# Side-chain replacements in a minibinder against inaD-like protein

The binder covered a surface of the Laurasiatherian inaD-like protein that comprised an exposed strand edge, the helix beside it, a neighbouring sheet face and several flanking loops. All structures and binding outcomes described here were computed, and none was measured.

Target sequence: MGPRTVEIIREPSDALGISIAGGKGSPLGDIPIFIAMIQASGVAARTQKLKVGDRIVSINGQPLDGLSHADVVNLLKNAYGRIILQVP

Starting 75-residue binder: MSRRRSRFARYSKRDVIRLGEVLAEFAKERGGMTADDLPIMEIVTDEGEAFDPDSPDDAELLEDIKREFRKARRR

Predicted complex (target, then binder):
């Protein structure tokens, strides 16, 4: 299946509500960034379009290839408004 | 003690099973990996918070994930 796009609308008072794992420097090597947990109260869960195990390849057009785990966490922490995730 | 709600406390059993399966797929590619080798400590919220090993809820979740990983490895 080709990549799919998931749109999330996040107000400044909302929690996105996902946990991620993987990224460059992971103990398992170059594991892709993927969704590890989804909090039921978060805006990501409300989309009903994401699931544990979904790999994320970009956030708002920013490719994640080569980024560290911490870099990706910062992208998510600072993303507000219309957030576009690309999932393969 | 006051039980602080873990940021991971609202996980679903389905999500834990799926996470175990996903981790088992990665382990299959690496070969020889055990549950103790899992990068579970690198699971971090979108606010930058990691599992707290001193939290009973977080410790229980980690064991649940390891159990599901072992199950998925056997398939």
């Amino acid at each position: 299946m080709g990549p799919r796009t998931v749109e999330i609308i996040r107000e400044p008072s909302d929690a996105l509500g996902i946990s991620i794992a993987g990224g460059k420097g992971s103990p398992l090597g170059d594991i892709p960034i993927f969704i590890a947990m989804i909090q039921a109260s978060g805006v990501a869960a409300r989309t009903q379009k994401l699931k544990v195990g979904d790999r994320i390849v970009s956030i708002n057009g920013q490719p994640l290839d080569g980024l560290s785990h911490a870099d990706v966490v910062n992208l998510l922490k600072n993303a507000y408004g219309r957030i576009i995730l690309q999932v393969p | 003690m006051s039980r602080r709600r873990s940021r991971f406390a609202r996980y679903s059993k389905r999500d834990v099973i799926r996470l175990g399966e996903v981790l088992a797929e990665f382990a299959k590619e690496r070969g020889g990996m055990t549950a103790d080798d899992l990068p579970i400590m690198e699971i971090v919220t979108d606010e930058g918070e990691a599992f707290d090993p001193d939290s009973p809820d977080d410790a229980e979740l980690l064991e649940d994930i390891k159990r599901e990983f072992r199950k998925a490895r056997r398939r």

Each trial altered the binder and was compared with the parent sequence, meaning the best design up to that point.

## 1. Ile40Asp

Once Ile40Asp was introduced, the predicted interaction with the target strengthened. Ile40, in the binder's second helix, had no consistent target contact, and the aspartate only grazed target Pro27. Elsewhere, binder Phe8 gained contact with target Ser19 and Met37, and binder Arg30 with target Ile31, while binder Pro39 left target Leu28 and binder Glu42 lost a backbone hydrogen bond to target His69. The benefit may therefore have been indirect. Asp40 was carried forward.

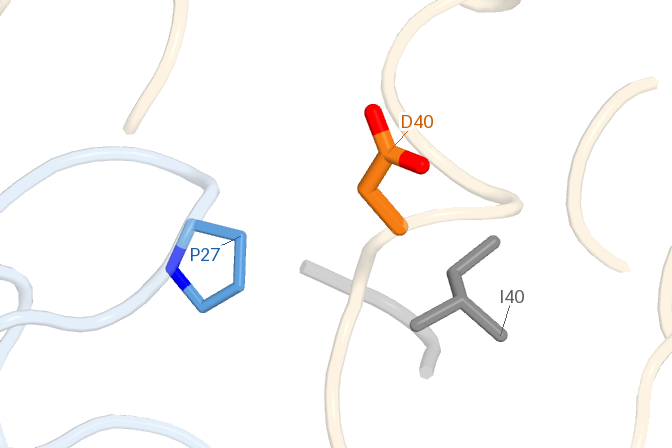
Ile40Asp near target Pro27, with the old binder overlaid on the new pose, the old side chain in gray, the new one in orange and target residues in blue. Only one of the repeated predictions is pictured each time, with dashes for its possible hydrogen bonds; only those that persist from model to model count as bonds in the text.

## 2. Tyr11Met

Here Tyr11Met kept predicted binding steady. In this parent sequence, loop residue Tyr11 made no lasting target contact, whereas methionine lay against target Met37. Binder Leu61 lost its contact with Met37 and binder Arg7 its backbone hydrogen bond to target Gln39, so gains and losses may have cancelled. The replacement was not adopted.

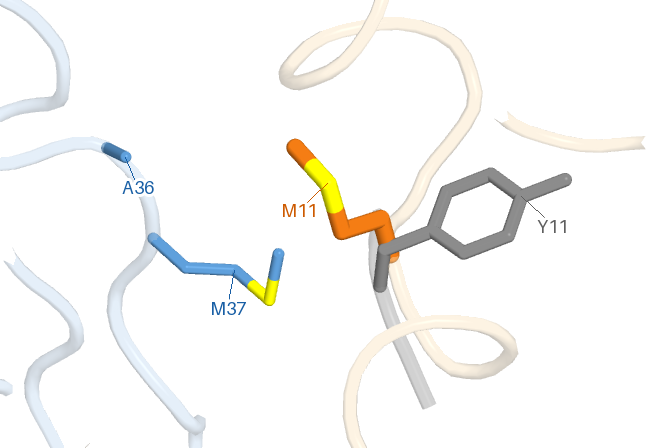
Tyr11Met beside target Ala36 and Met37.

## 3. Val44Ser

For the Val44Ser variant, predicted binding improved. Val44, in the binder's strand, formed backbone hydrogen bonding with target Ile20 and rested against target His69 and Val73. Serine preserved these contacts and added a hydrogen bond to His69, suggesting that a small hydroxyl side chain suited the polar imidazole. Binder Glu29 also gained a salt bridge to target Arg55, and binder Asp37 and Asp40 reached target Leu28. Ser44 entered the parent sequence.

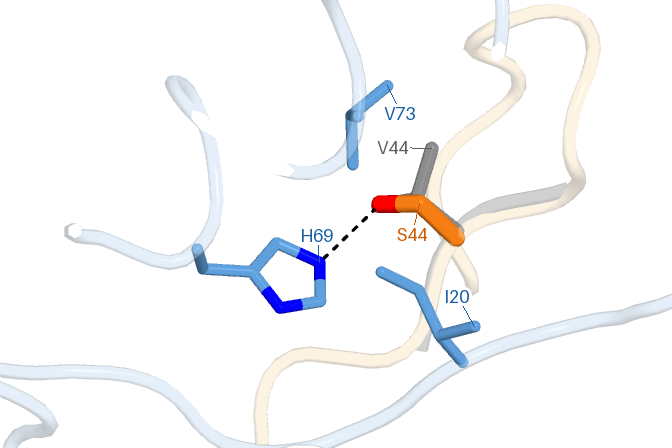
Val44Ser with target Ile20, His69 and Val73.

## 4. Glu42Lys

With Glu42Lys in place, the modelled interaction persisted essentially unaltered. Glu42, in the loop before the binder's strand, touched target His69 and shared a backbone hydrogen bond with target Gly22. Lysine retained only the His69 contact. Neither the charge nor that hydrogen bond appeared decisive by itself, and glutamate was retained.

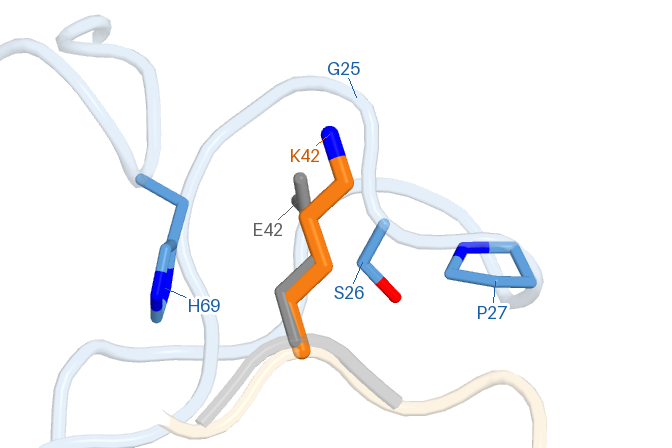
Glu42Lys near target Gly25, Ser26, Pro27 and His69.

## 5. Glu42Pro

Here Glu42Pro raised predicted binding. Proline kept the backbone hydrogen bond to target Gly22 and the contact with His69, and also nestled against Gly22 and Ser26. Binder Ile43 gained contact with target Ala21. The compact ring plausibly fitted this corner and restrained the loop leading into the strand. Pro42 was carried forward.

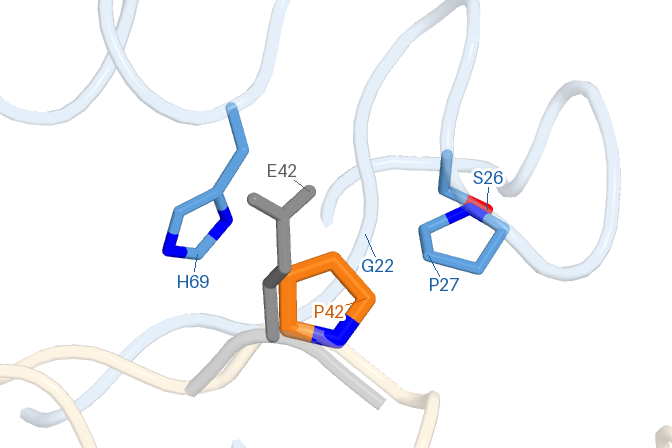
Glu42Pro among target Gly22, Ser26, Pro27 and His69.

## 6. Glu29Asn

For the Glu29Asn variant, binding probably remained unchanged. Glu29, in the binder's first helix, formed a salt bridge with target Arg55, while the shorter, neutral asparagine made no persistent contact. The ion pair may have contributed little, or been offset as binder Arg7 and Leu61 regained target Gln39 and Met37, respectively. The parent sequence stood.

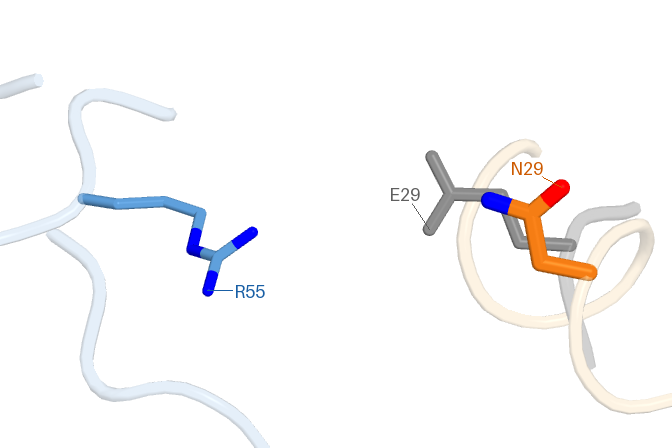
Glu29Asn opposite target Arg55.

## 7. Met41Leu

Once Met41Leu was introduced, the computed interaction stayed about the same. Loop residue Met41 lay against target Ala21, Leu28 and Ile31, and leucine reached only Ala21 and Leu28. A somewhat shorter hydrophobic side chain thus seemed adequate for this nonpolar patch. Methionine was kept.

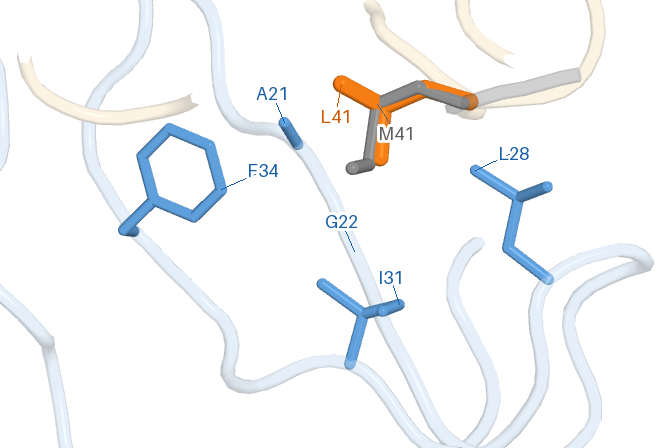
Met41Leu with target Ala21, Gly22, Leu28, Ile31 and Phe34.

## 8. Asp15Phe, Arg30Ile and Asp46Tyr

Here Asp15Phe, Arg30Ile and Asp46Tyr together lowered predicted binding sharply. In the binder's first helix, position 15 exchanged contact with target Val52 for Met37, and position 30 lost its hydrogen bond to the backbone of target Leu28. Loop residue Asp46 had hydrogen-bonded to the backbone of target Leu16, Gly17 and Ile18. Tyrosine made none of these bonds and instead lay across target Gly17 to Ser19 and Met37 to Gln39. Binder Ser44 also lost target His69.

Losing the carboxylate, a good partner for exposed backbone amides, was a plausible cause, but no replacement was tested alone. All were discarded.

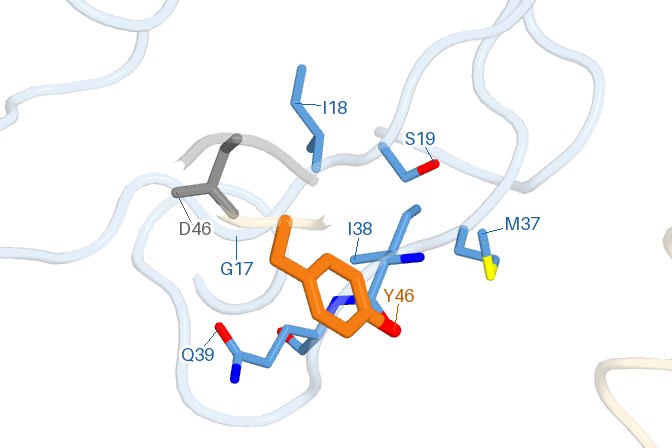
Asp46Tyr with target Gly17, Ile18, Ser19, Met37, Ile38 and Gln39, with the old binder overlaid on the new pose.

## 9. Leu19Val

For the Leu19Val variant, predicted binding deteriorated. Leu19, in the binder's first helix, touched target Ala36 and Val52, whereas valine reached only Ala36. Binder Asp40 and Met41 also lost target Leu28. Valine's branching at the beta carbon, which is unfavorable in helices, may have disturbed the fit. Leucine was retained.

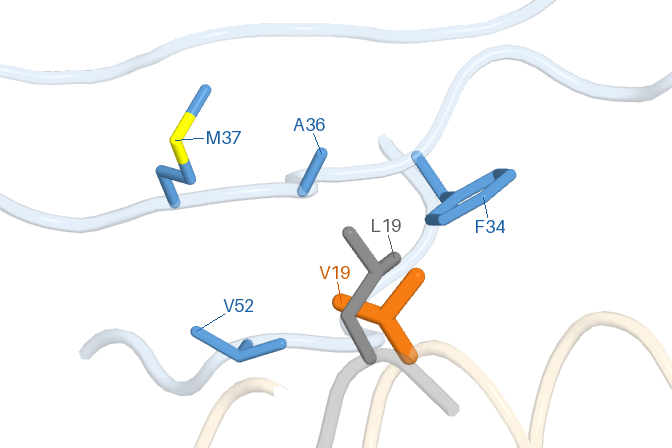
Leu19Val facing target Phe34, Ala36, Met37 and Val52.

## 10. Tyr11Arg

After Tyr11Arg was introduced, the predicted interaction was about as strong as before. Tyr11 by now rested against target Met37, and arginine did likewise, presumably through its aliphatic stem. An aromatic ring seemed unnecessary in this loop position. The parent sequence was unchanged.

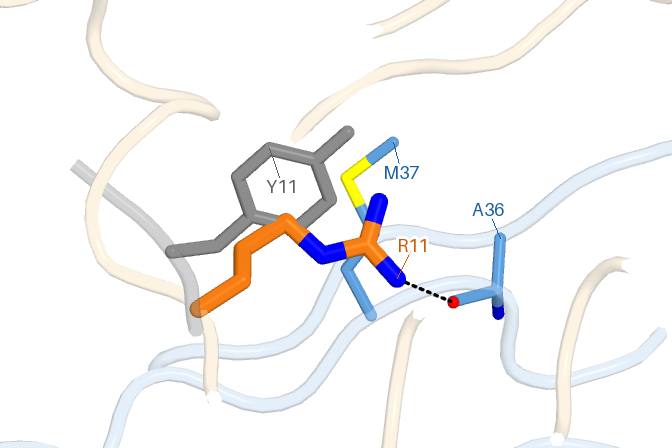
Tyr11Arg beside target Ala36 and Met37.

## 11. Met41Glu

Here Met41Glu lowered predicted binding. Glutamate hydrogen-bonded to target Ser26 and the Gly22 backbone and still touched Leu28, but gave up methionine's contacts with Ala21 and Ile31. Binder Pro42 also lost its hold on target Gly22. Since leucine had been tolerated, the site appeared to prefer a nonpolar side chain, with the new hydrogen bonds perhaps failing to repay the cost of desolvating a charge. The variant was dropped.

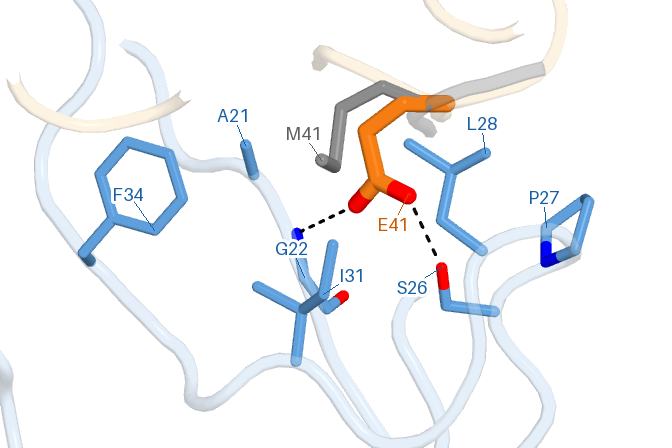
Met41Glu among target Ala21, Gly22, Ser26, Pro27, Leu28, Ile31 and Phe34.

## 12. Leu19Ile

For the Leu19Ile variant, binding to the target was predicted to deteriorate. Isoleucine kept leucine's contacts with target Ala36 and Val52 and added Phe34, so lost reach could not explain the result. As with valine, binder Met41 gained target Phe34 and lost Leu28. The shared outcome suggested that beta branching suited this helical position poorly. Leu19 stayed.

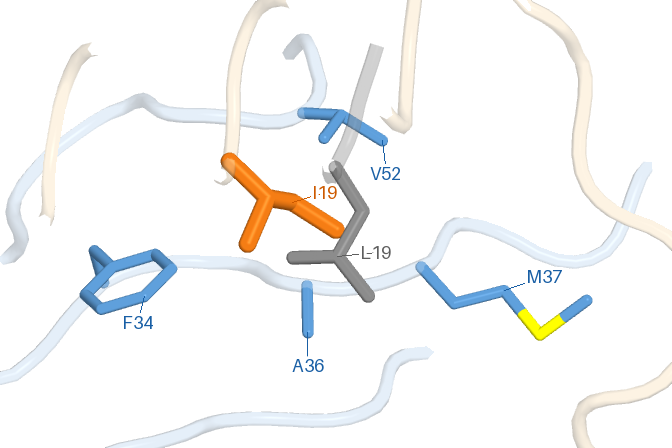
Leu19Ile facing target Phe34, Ala36, Met37 and Val52.

## 13. Arg18Ser

Once Arg18Ser was introduced, the modelled interaction persisted with little change. Arg18, in the binder's first helix, touched target Val52 and hydrogen-bonded to its backbone. Serine kept the contact without the bond, which therefore seemed dispensable. The replacement was not carried forward.

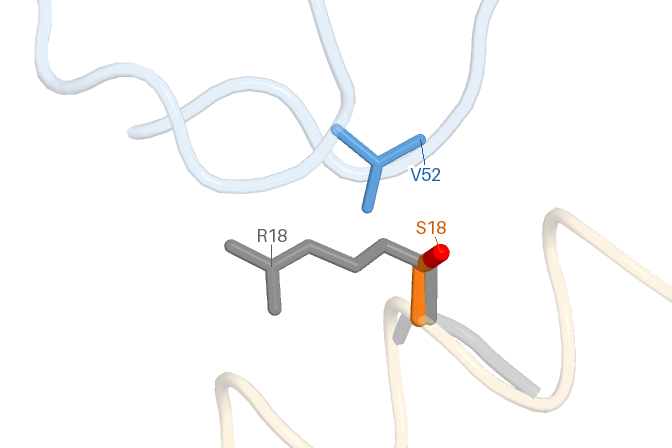
Arg18Ser next to target Val52.

## 14. Met33Glu, Asp37Tyr and Leu61Arg

Here Met33Glu, Asp37Tyr and Leu61Arg jointly lowered predicted binding. Loop residue Met33 had brushed target Leu28, and glutamate made no stable contact. Tyr37, in the binder's second helix, met Leu28 as aspartate had, and position 61, in the third helix, remained marginally in touch with target Met37. These small differences did not explain the decline or single out a replacement. None was kept.

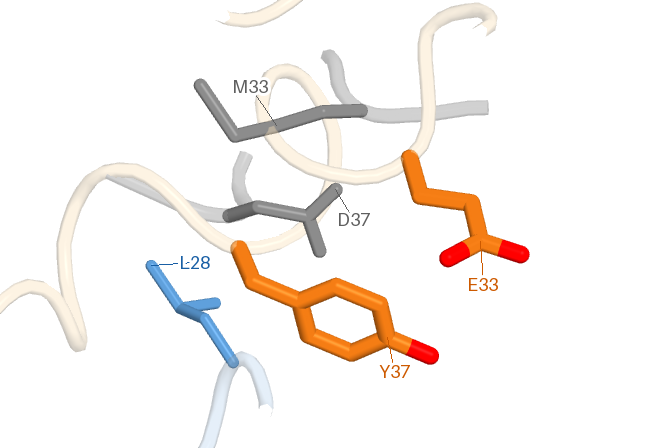
Asp37Tyr and Met33Glu near target Leu28.

## 15. Pro42Phe

For the Pro42Phe variant, predicted binding worsened. Phenylalanine lay against target Pro27 and Leu28, abandoning proline's contacts with Gly22, Ser26 and His69 and the backbone hydrogen bond to Gly22. Binder Met41 also lost target Ala21 and Ile31. The bulky ring probably displaced the loop in a way that flexible glutamate and lysine had not. Proline was retained.

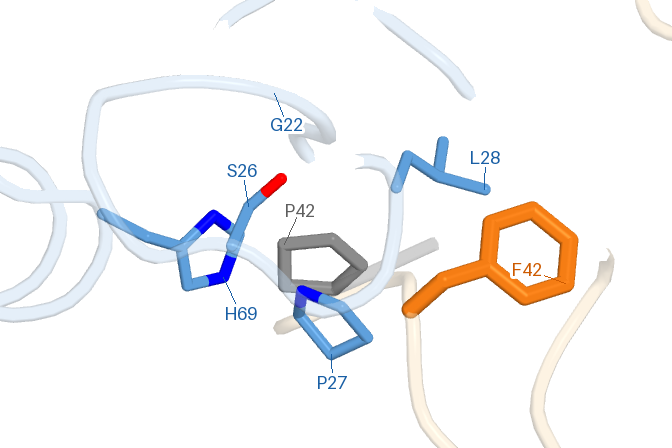
Pro42Phe with target Gly22, Ser26, Pro27, Leu28 and His69.

## 16. Tyr11Met, Phe26Leu and Glu47Asp

Once Tyr11Met, Phe26Leu and Glu47Asp were introduced, the predicted interaction strengthened. Met11 kept tyrosine's contact with target Met37, and Leu26, in the first helix, kept phenylalanine's with target Pro32. Loop residue Glu47 had skimmed target Ala15 and Lys77, while aspartate skimmed only Lys77. Binder Arg7 gained contact with target Gln39, and binder Arg30 with target Ile31, possibly reflecting a closer fit. Tyr11Met alone had been neutral in an earlier parent sequence, and the gain could not be assigned to any one replacement. All three were carried forward.

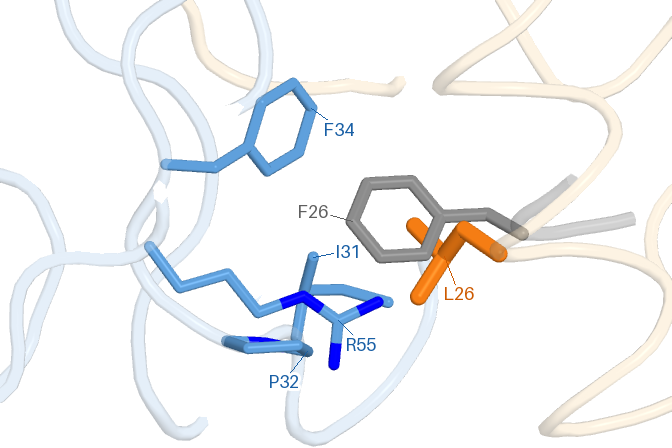
Phe26Leu near target Ile31, Pro32, Phe34 and Arg55.

## 17. Phe8Val

Here Phe8Val kept predicted binding steady. Loop residue Phe8 leaned against target Met37, whereas the smaller valine made no regular contact. Binder Phe51 came to touch Met37 and may have compensated. The parent sequence was retained.

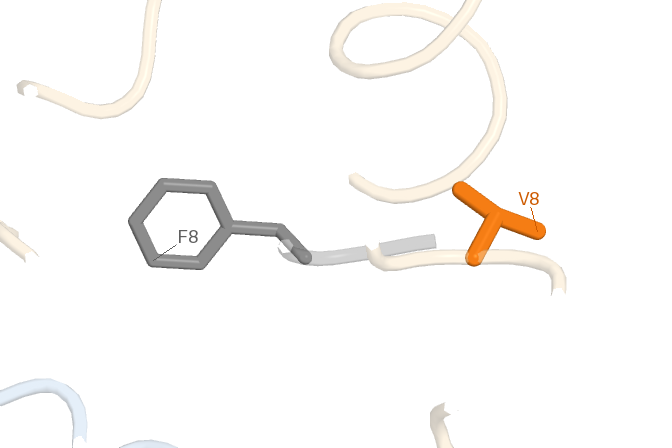
Phe8Val, with the old binder overlaid on the new pose and no target residue close enough to be drawn.

## Final design and target preferences

The best design came from trial 16 and carried Tyr11Met, Phe26Leu, Ile40Asp, Glu42Pro, Val44Ser and Glu47Asp. It was predicted to bind far better than the starting binder, with a confidently modelled interface.

Final binder: MSRRRSRFARMSKRDVIRLGEVLAELAKERGGMTADDLPDMPISTDDGEAFDPDSPDDAELLEDIKREFRKARRR

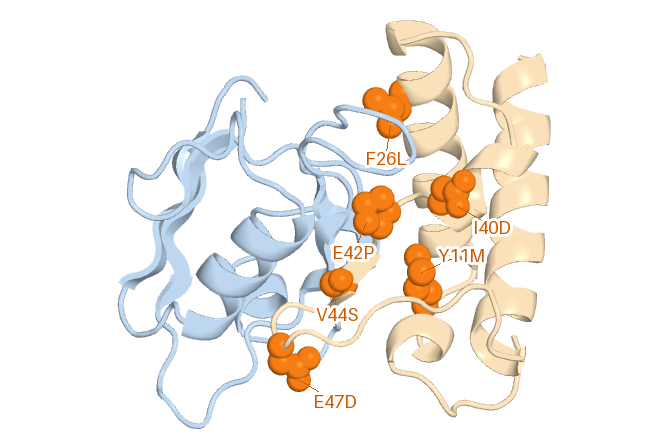
The final complex, with the target in pale blue, the binder in pale orange and side chains that differ from the start as orange spheres.

The predictions favored a binder that followed the target's strand edge from Gly17 to Gly22, with positions 41 to 46 at the heart of the interface. They favored methionine or leucine at 41 against target Ala21 and Leu28, proline at 42 beside Gly22 and Ser26, and serine at 44 to hydrogen-bond with His69. Aspartate at 46 engaged the target backbone at Gly17 and Ile18, although its importance was inferred only from its contacts and a combined trial. Aspartate was also preferred to isoleucine at 40.

The binder's first helix supplied nonpolar contacts, with Leu19 against target Ala36 and Val52, Val22 against Phe34, and Leu26 against Pro32. Binder positions 8, 11, 18 and 29 tolerated the replacements tried. The predictions disfavored beta-branched residues at 19, a carboxylate at 41 and a bulky aromatic ring at 42, even where these made new contacts.